# Reading a Nanobody Interface, Change by Change: DUF2508 Family Protein

The target is a DUF2508 family protein, and the binder is a nanobody.

Target sequence: MKILLEKLEKLERAEELANRAEADYISEPENEEFEKIFDRAYQNEFAAYDDLAKYIVQITSGEIDEKAARKLIHTKRNELKSLLQA

Starting design, the first "current lead": QVKLEESGGGSVQAGGSLRLSCAASGHISKIYTMGWFRQVPGKEREGVARIRIAMGLPWYADSVRDRFTISQDNAKNTVYLQMNSLKLEDTAIYYCTLIAGKISGPRPRYLVWGQGTQVTVSS

All structures and binding effects described here are computed predictions; none has been measured.

## Trial 1: I99→K + L111→Y

Problem: Both residues sit in the binder's CDR3. Is a gain, a loss or no change predicted from I99→K + L111→Y?

Solution: A large predicted loss, so the current lead stays. In the lead, I99 packs against the target's E22, Y25, I26 and F38, and L111 against its I26 and P29. The model finds no reliable placement for K99 or Y111, so their new contacts can't be read. Lysine's charge probably suits the largely greasy surroundings of I99 poorly.

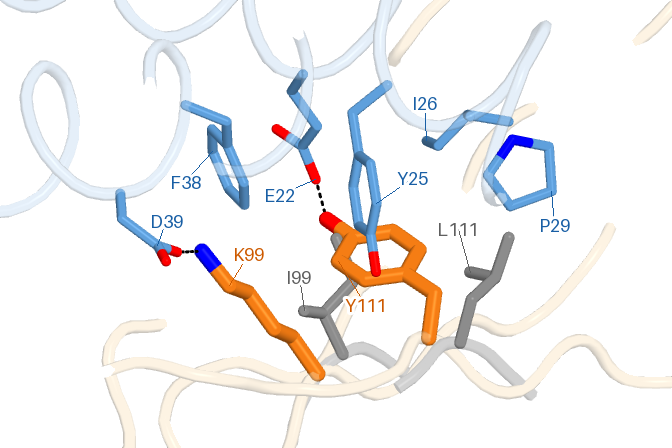
I99→K and L111→Y, with old side chains in gray, new ones in orange and the target's E22, Y25, I26, P29, F38 and D39 in blue. Only one of the repeated predictions is pictured each time, with dashes for its possible hydrogen bonds; only those that persist from model to model count as bonds in the text.

## Trial 2: R52→K + M55→A

Problem: Both positions are in CDR2. State how R52→K + M55→A alters the predicted interaction between binder and target.

Solution: The interaction is predicted to be much diminished, and the lead is kept. R52 forms salt bridges with the target's E22 and E45 and packs on Y42. M55 packs on the target's Y42, F46 and Y49. The new pose is too uncertain to show what replaces these contacts. Since lysine keeps the positive charge, lost charge is not an obvious cause; alanine may simply be too small to fill methionine's place.

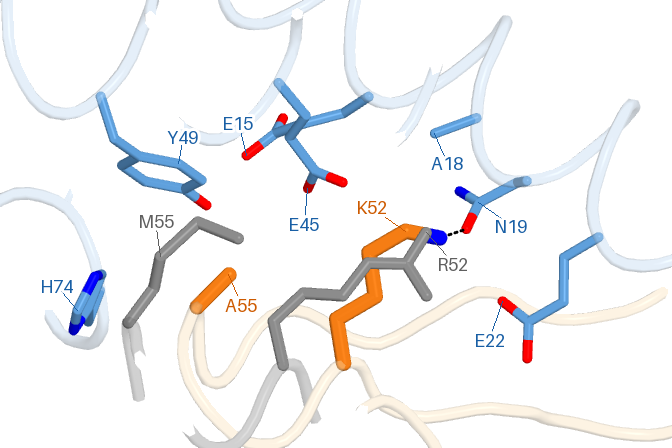
R52→K and M55→A, drawn with the target's E15, A18, N19, E22, E45, Y49 and H74.

## Trial 3: R52→W + G56→H

Problem: Suppose R52→W + G56→H, both in CDR2, were introduced into the current lead. What would happen to its predicted binding?

Solution: It would probably weaken a great deal, so the lead is unchanged. R52 again gives up its place beside the target's E22 and E45, while G56 only grazes the target's H74. No dependable pose emerges for either new residue. Tryptophan has no positive charge to pair with the two glutamates, which may matter here, though the trial cannot separate the two changes.

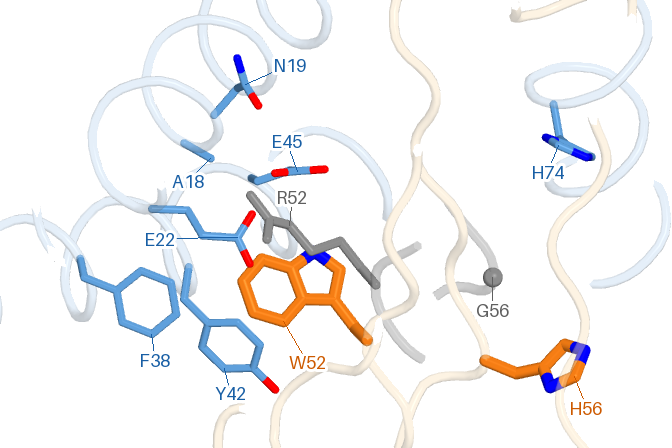
R52→W and G56→H, drawn with the target's A18, N19, E22, F38, Y42, E45 and H74.

## Trial 4: Y32→R + S104→G

Problem: Y32 is in CDR1 and S104 in CDR3. Gain, loss or no change in predicted binding from Y32→R + S104→G?

Solution: No real change is predicted, and the lead is not replaced. Y32 packs on the target's Y42; R32 keeps that contact and adds a salt bridge with the target's D39. Position 104 has no steady target contact before or after. The opposite charges explain the new salt bridge, but not why it brings no overall benefit.

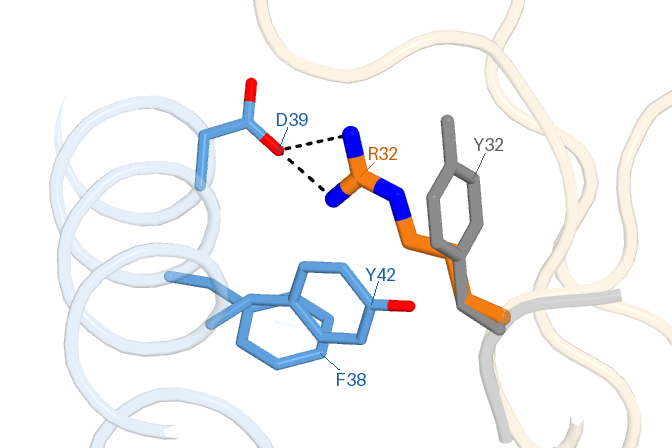
Y32→R, drawn with the target's F38, D39 and Y42.

## Trial 5: Y32→R + R109→L

Problem: This pair joins CDR1 and CDR3. State how Y32→R + R109→L alters the predicted interaction.

Solution: The interaction is predicted to be enhanced, and this design becomes the current lead. R32 again pairs with the target's D39 and packs on Y42. R109 gives up its own salt bridge with D39, but L109 keeps the backbone hydrogen bond to the target's E35 and packs on Y25, E35, F38 and D39. Leucine's greasy side chain likely suits Y25 and F38. Because Y32→R made little difference beside S104→G, R109→L is a plausible source of the gain, though it is not tested alone.

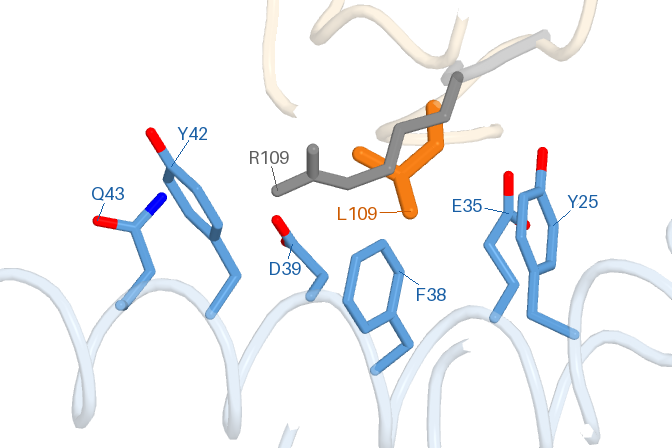
R109→L, drawn with the target's Y25, E35, F38, D39, Y42 and Q43.

## Trial 6: L57→W + P108→K

Problem: Suppose L57→W in CDR2 and P108→K in CDR3 were introduced into the current lead. What would happen to its predicted binding?

Solution: Probably little change at all; the lead stays. L57 packs on the target's E15 and E45. The larger W57 also reaches L11, Y49 and H74, and hydrogen-bonds to E15 and E45. K108 gains a backbone hydrogen bond to the target's E35 but loses P108's packing on D39. Elsewhere, M55 loses its backbone hydrogen bond to Y49. These losses may offset the additions.

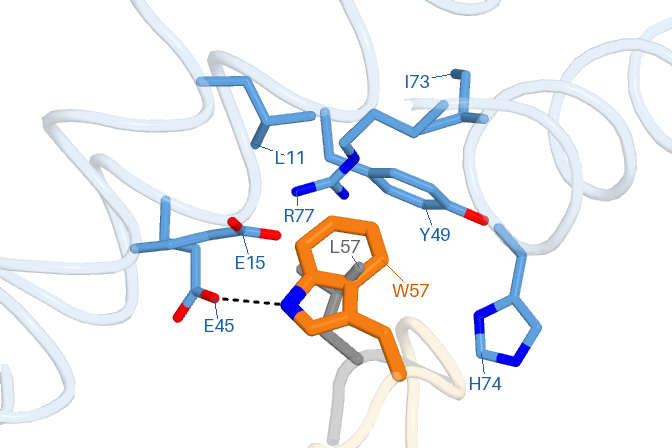
L57→W, drawn with the target's L11, E15, E45, Y49, I73, H74 and R77.

## Trial 7: R50→L + P108→Y

Problem: R50 is in CDR2, P108 in CDR3. Is a gain, a loss or no change predicted from R50→L + P108→Y?

Solution: A large predicted loss; neither change is kept. R50 has a salt bridge with the target's E22, which L50 scarcely meets. P108 packs on the target's E35 and D39, while Y108 makes no steady contact. R107 also loses its bonds to P29 and E30. Uncharged leucine cannot replace the salt bridge, a likely contributor, but the share of each change is unknown.

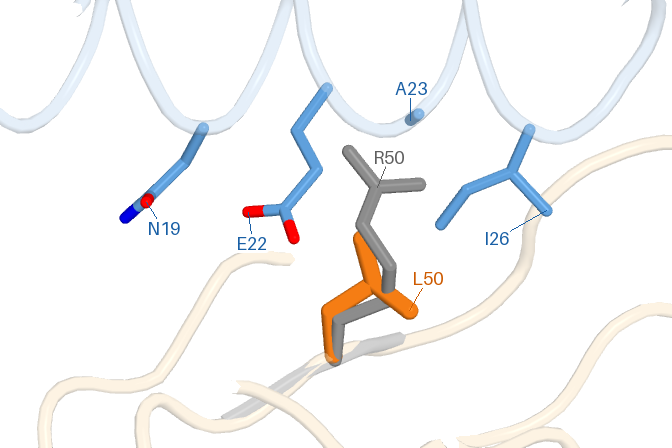
R50→L, with the old binder laid onto the new pose and the target's N19, E22, A23 and I26 drawn.

## Trial 8: R52→F + P108→W

Problem: State how R52→F in CDR2 and P108→W in CDR3 alter the predicted interaction.

Solution: It is predicted to be greatly diminished, so the lead remains. R52 has salt bridges with the target's E22 and E45 and hydrogen bonds to N19 and the backbone of A18. F52 keeps only packing, on Y42 and E45. W108 still packs on E35, gains a backbone hydrogen bond to it and touches K36. The lost polar and charged contacts at position 52 are the likelier explanation.

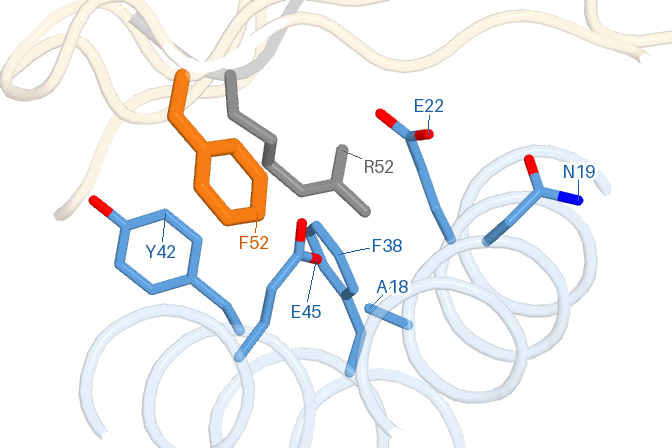
R52→F, drawn with the target's A18, N19, E22, F38, Y42 and E45.

## Trial 9: R32→Y + R52→F

Problem: Suppose CDR1 returned to its original tyrosine through R32→Y, alongside R52→F in CDR2. What would happen to the predicted binding?

Solution: It would probably weaken greatly, and the lead holds. Y32 exchanges the salt bridge with the target's D39 for hydrogen bonds to D39 and Q43, and still packs on Y42. F52 packs on A18, Y42 and E45 but has none of R52's salt bridges or hydrogen bonds. Phenylalanine's lack of charge again offers a reasonable, unproven explanation.

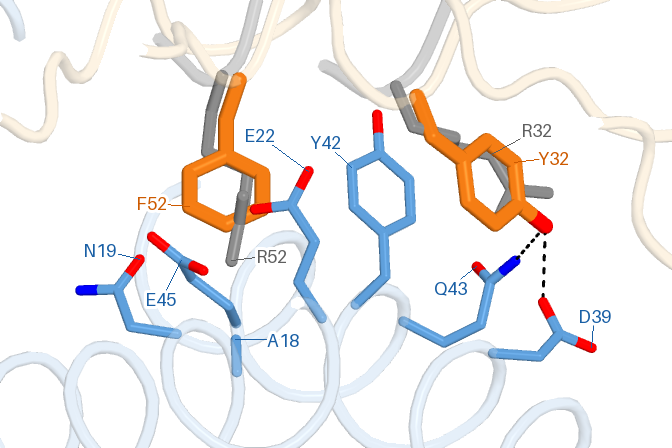
R52→F and R32→Y, drawn with the target's A18, N19, E22, D39, Y42, Q43 and E45.

## Trial 10: R32→A + R107→L

Problem: Gain, loss or no change in predicted binding from R32→A in CDR1 with R107→L in CDR3?

Solution: No real change is predicted, so the lead is retained. A32 keeps packing on the target's Y42 but loses the salt bridge with D39. R107 has salt bridges with the target's E30 and E35; L107 has no steady contact. Meanwhile, L109 and Y110 gain backbone hydrogen bonds to Y25, and I103 packs on Y42. These gains may compensate for the lost charge pairs.

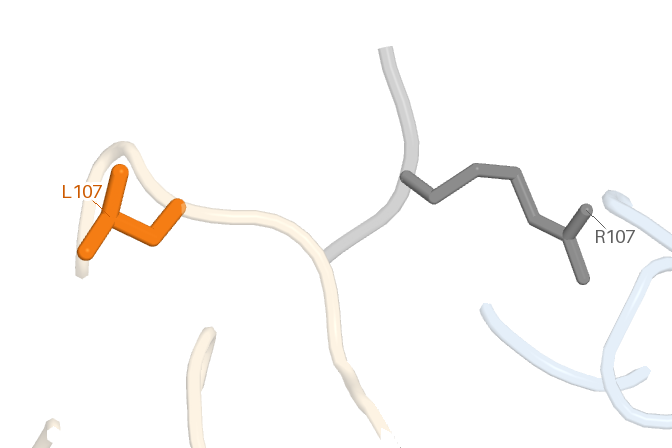
R107→L, with the old binder laid onto the new pose; no target residue is close enough to be drawn.

## Trial 11: L57→R + R107→S

Problem: State how L57→R in CDR2 and R107→S in CDR3 alter the predicted interaction.

Solution: They leave it essentially unaltered, and the lead stays. L57's packing on the target's E15 and E45 gives way to R57 lying against R77, where like charges should repel. S107 hardly reaches E35 and loses R107's salt bridges with E30 and E35. The contacts alone would suggest a loss, so they do not explain this result.

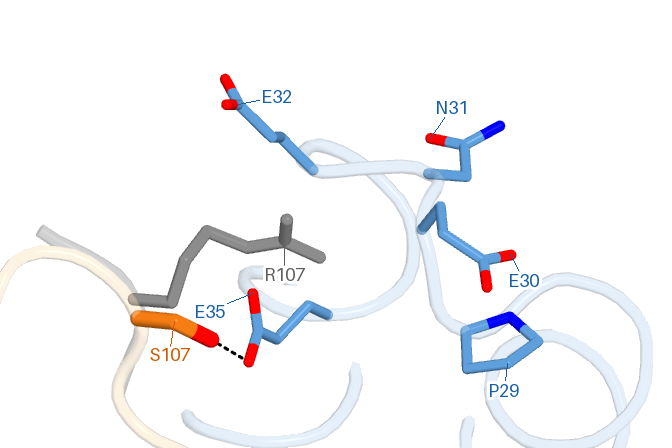
R107→S, drawn with the target's P29, E30, N31, E32 and E35.

## Trial 12: I31→F + A54→F

Problem: Suppose I31→F in CDR1 and A54→F in CDR2 were introduced. What would happen to the predicted binding?

Solution: Probably little change, and the lead is kept. Residue 31 only brushes the target's Y42 with either side chain, and residue 54 packs on the target's F46 in both designs. The added aromatic bulk appears to win no new partners, which fits the flat result.

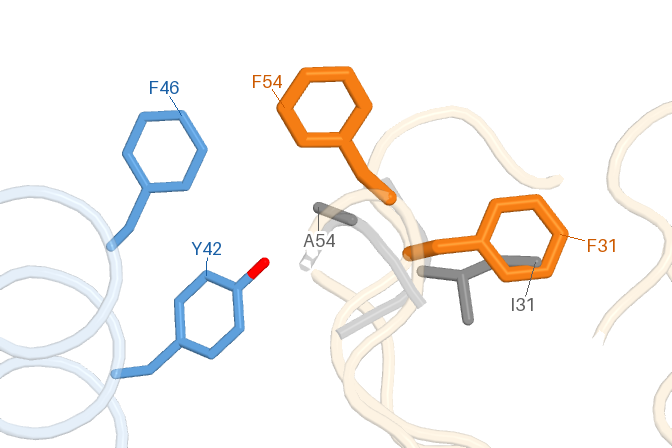
A54→F and I31→F, drawn with the target's Y42 and F46.

## Trial 13: R52→F + P108→L

Problem: Is a gain, a loss or no change predicted from R52→F in CDR2 with P108→L in CDR3?

Solution: A large predicted loss; the lead does not change. F52 packs on the target's Y42, E45 and F46, without R52's salt bridges to E22 and E45. L108 keeps packing on E35 and D39, adds K36 and gains a backbone hydrogen bond to E35. With position 108 well connected, the missing charge at 52 is the more probable problem.

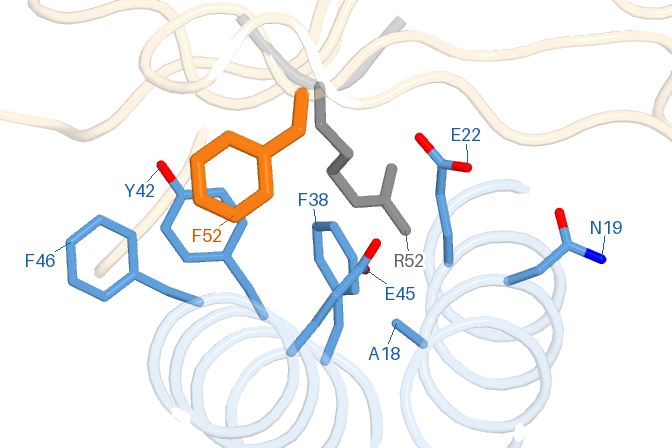
R52→F, drawn with the target's A18, N19, E22, F38, Y42, E45 and F46.

## Trial 14: T33→L + L109→Y

Problem: State how T33→L in CDR1 and L109→Y in CDR3 alter the predicted interaction.

Solution: It is predicted to be strongly diminished, so the lead stands. T33 hydrogen-bonds to the target's E22; L33 only packs there. Y109 keeps its backbone bond to E35 and gains a hydrogen bond to D39, yet R32 loses its salt bridge with D39. Leucine's nonpolar side chain cannot replace threonine's hydrogen bond, one possible reason among several.

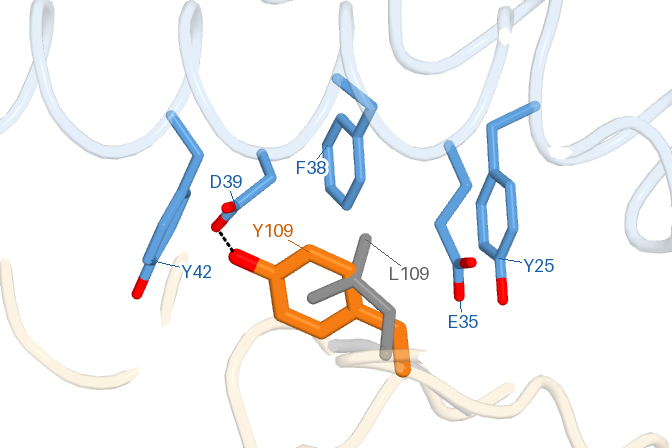
L109→Y, drawn with the target's Y25, E35, F38, D39 and Y42.

## Trial 15: T33→S + P108→L

Problem: Suppose T33→S in CDR1 and P108→L in CDR3 were introduced into the current lead. What would happen to its predicted binding?

Solution: It would likely improve, and this design becomes the current lead. S33 keeps the hydrogen bond to the target's E22, though not threonine's packing. L108 keeps P108's packing on E35 and D39 and adds a backbone hydrogen bond to E35. That extra bond may help, but K108 formed it too without a clear gain in its own pair, so the credit stays shared.

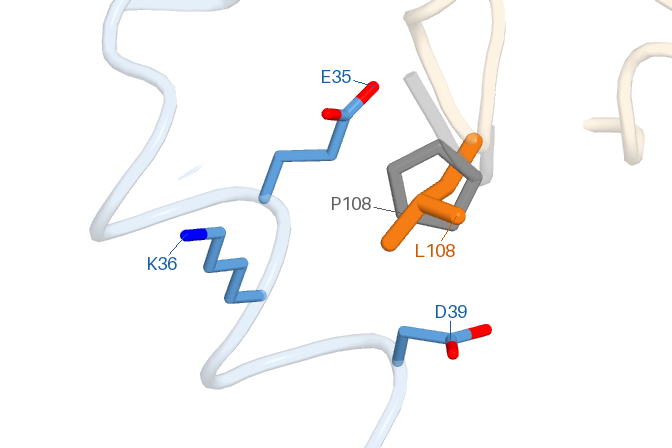
P108→L, drawn with the target's E35, K36 and D39.

## Trial 16: W59→R + L108→M

Problem: Gain, loss or no change in predicted binding from W59→R in CDR2 with L108→M in CDR3?

Solution: No real change is predicted, and the lead is kept. W59 packs on the target's N19; R59 does too, adding a hydrogen bond to N19 and a salt bridge with E22. M108 keeps L108's contacts and adds K36. However, R50 loses packing on E22, and R52 on E45. E22 already pairs with R50 and R52, so another positive charge may add little.

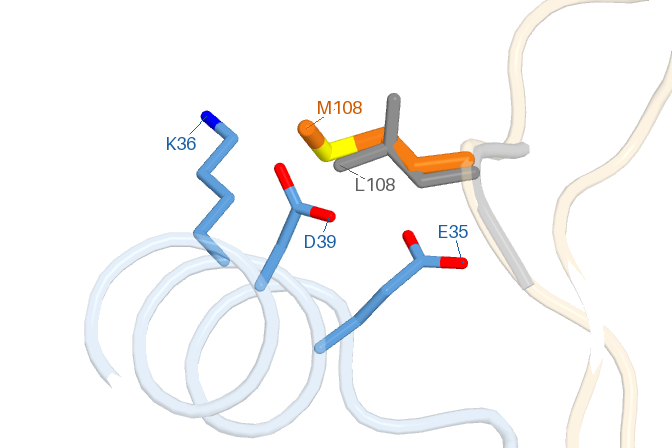
L108→M, drawn with the target's E35, K36 and D39.

## The final design

The overall best is the lead from trial 15, carrying Y32→R, T33→S, P108→L and R109→L. Its binding is predicted to be far better than the starting design's.

Final sequence: QVKLEESGGGSVQAGGSLRLSCAASGHISKIRSMGWFRQVPGKEREGVARIRIAMGLPWYADSVRDRFTISQDNAKNTVYLQMNSLKLEDTAIYYCTLIAGKISGPRLLYLVWGQGTQVTVSS

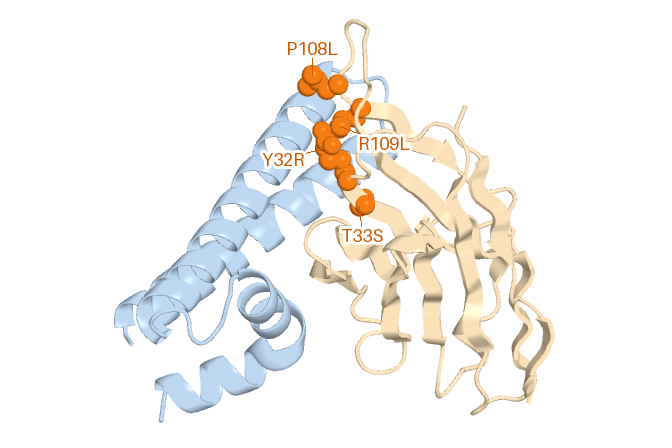
The whole final complex, with the target in pale blue, the binder in pale orange and the side chains that differ from the start as orange spheres.

## What this target wants from a binder

The predictions favor arginine at binder position 52, facing the target's E22 and E45. Lysine, tryptophan and phenylalanine there all fall in pairs with large predicted losses, and phenylalanine does so with three different partners. Arginine at 50 also looks valuable for pairing with E22, though its one replacement came with another change.

Around the target's Y25, I26 and F38, the favored side chains are greasy: isoleucine at 99 and leucine at 109. Lysine at 99 and tyrosine at 109 belong to losing pairs. Methionine at 55 fits beside Y42, F46 and Y49; alanine there is a doubtful choice. At 33, a small side chain that hydrogen-bonds to E22 looks safer than leucine.

Leucine at 108 is favored, with methionine about equal; tyrosine and tryptophan appear only in losing pairs, where the partner may be to blame. Arginine at 32 and 107 forms salt bridges with the target's acidic residues, yet losing both together costs little. Positions 31, 54, 57 and 59 tolerate the changes tried. The broad lesson is to protect the arginines facing E22 and E45, keep the greasy patch greasy, and not assume that more contacts mean better predicted binding.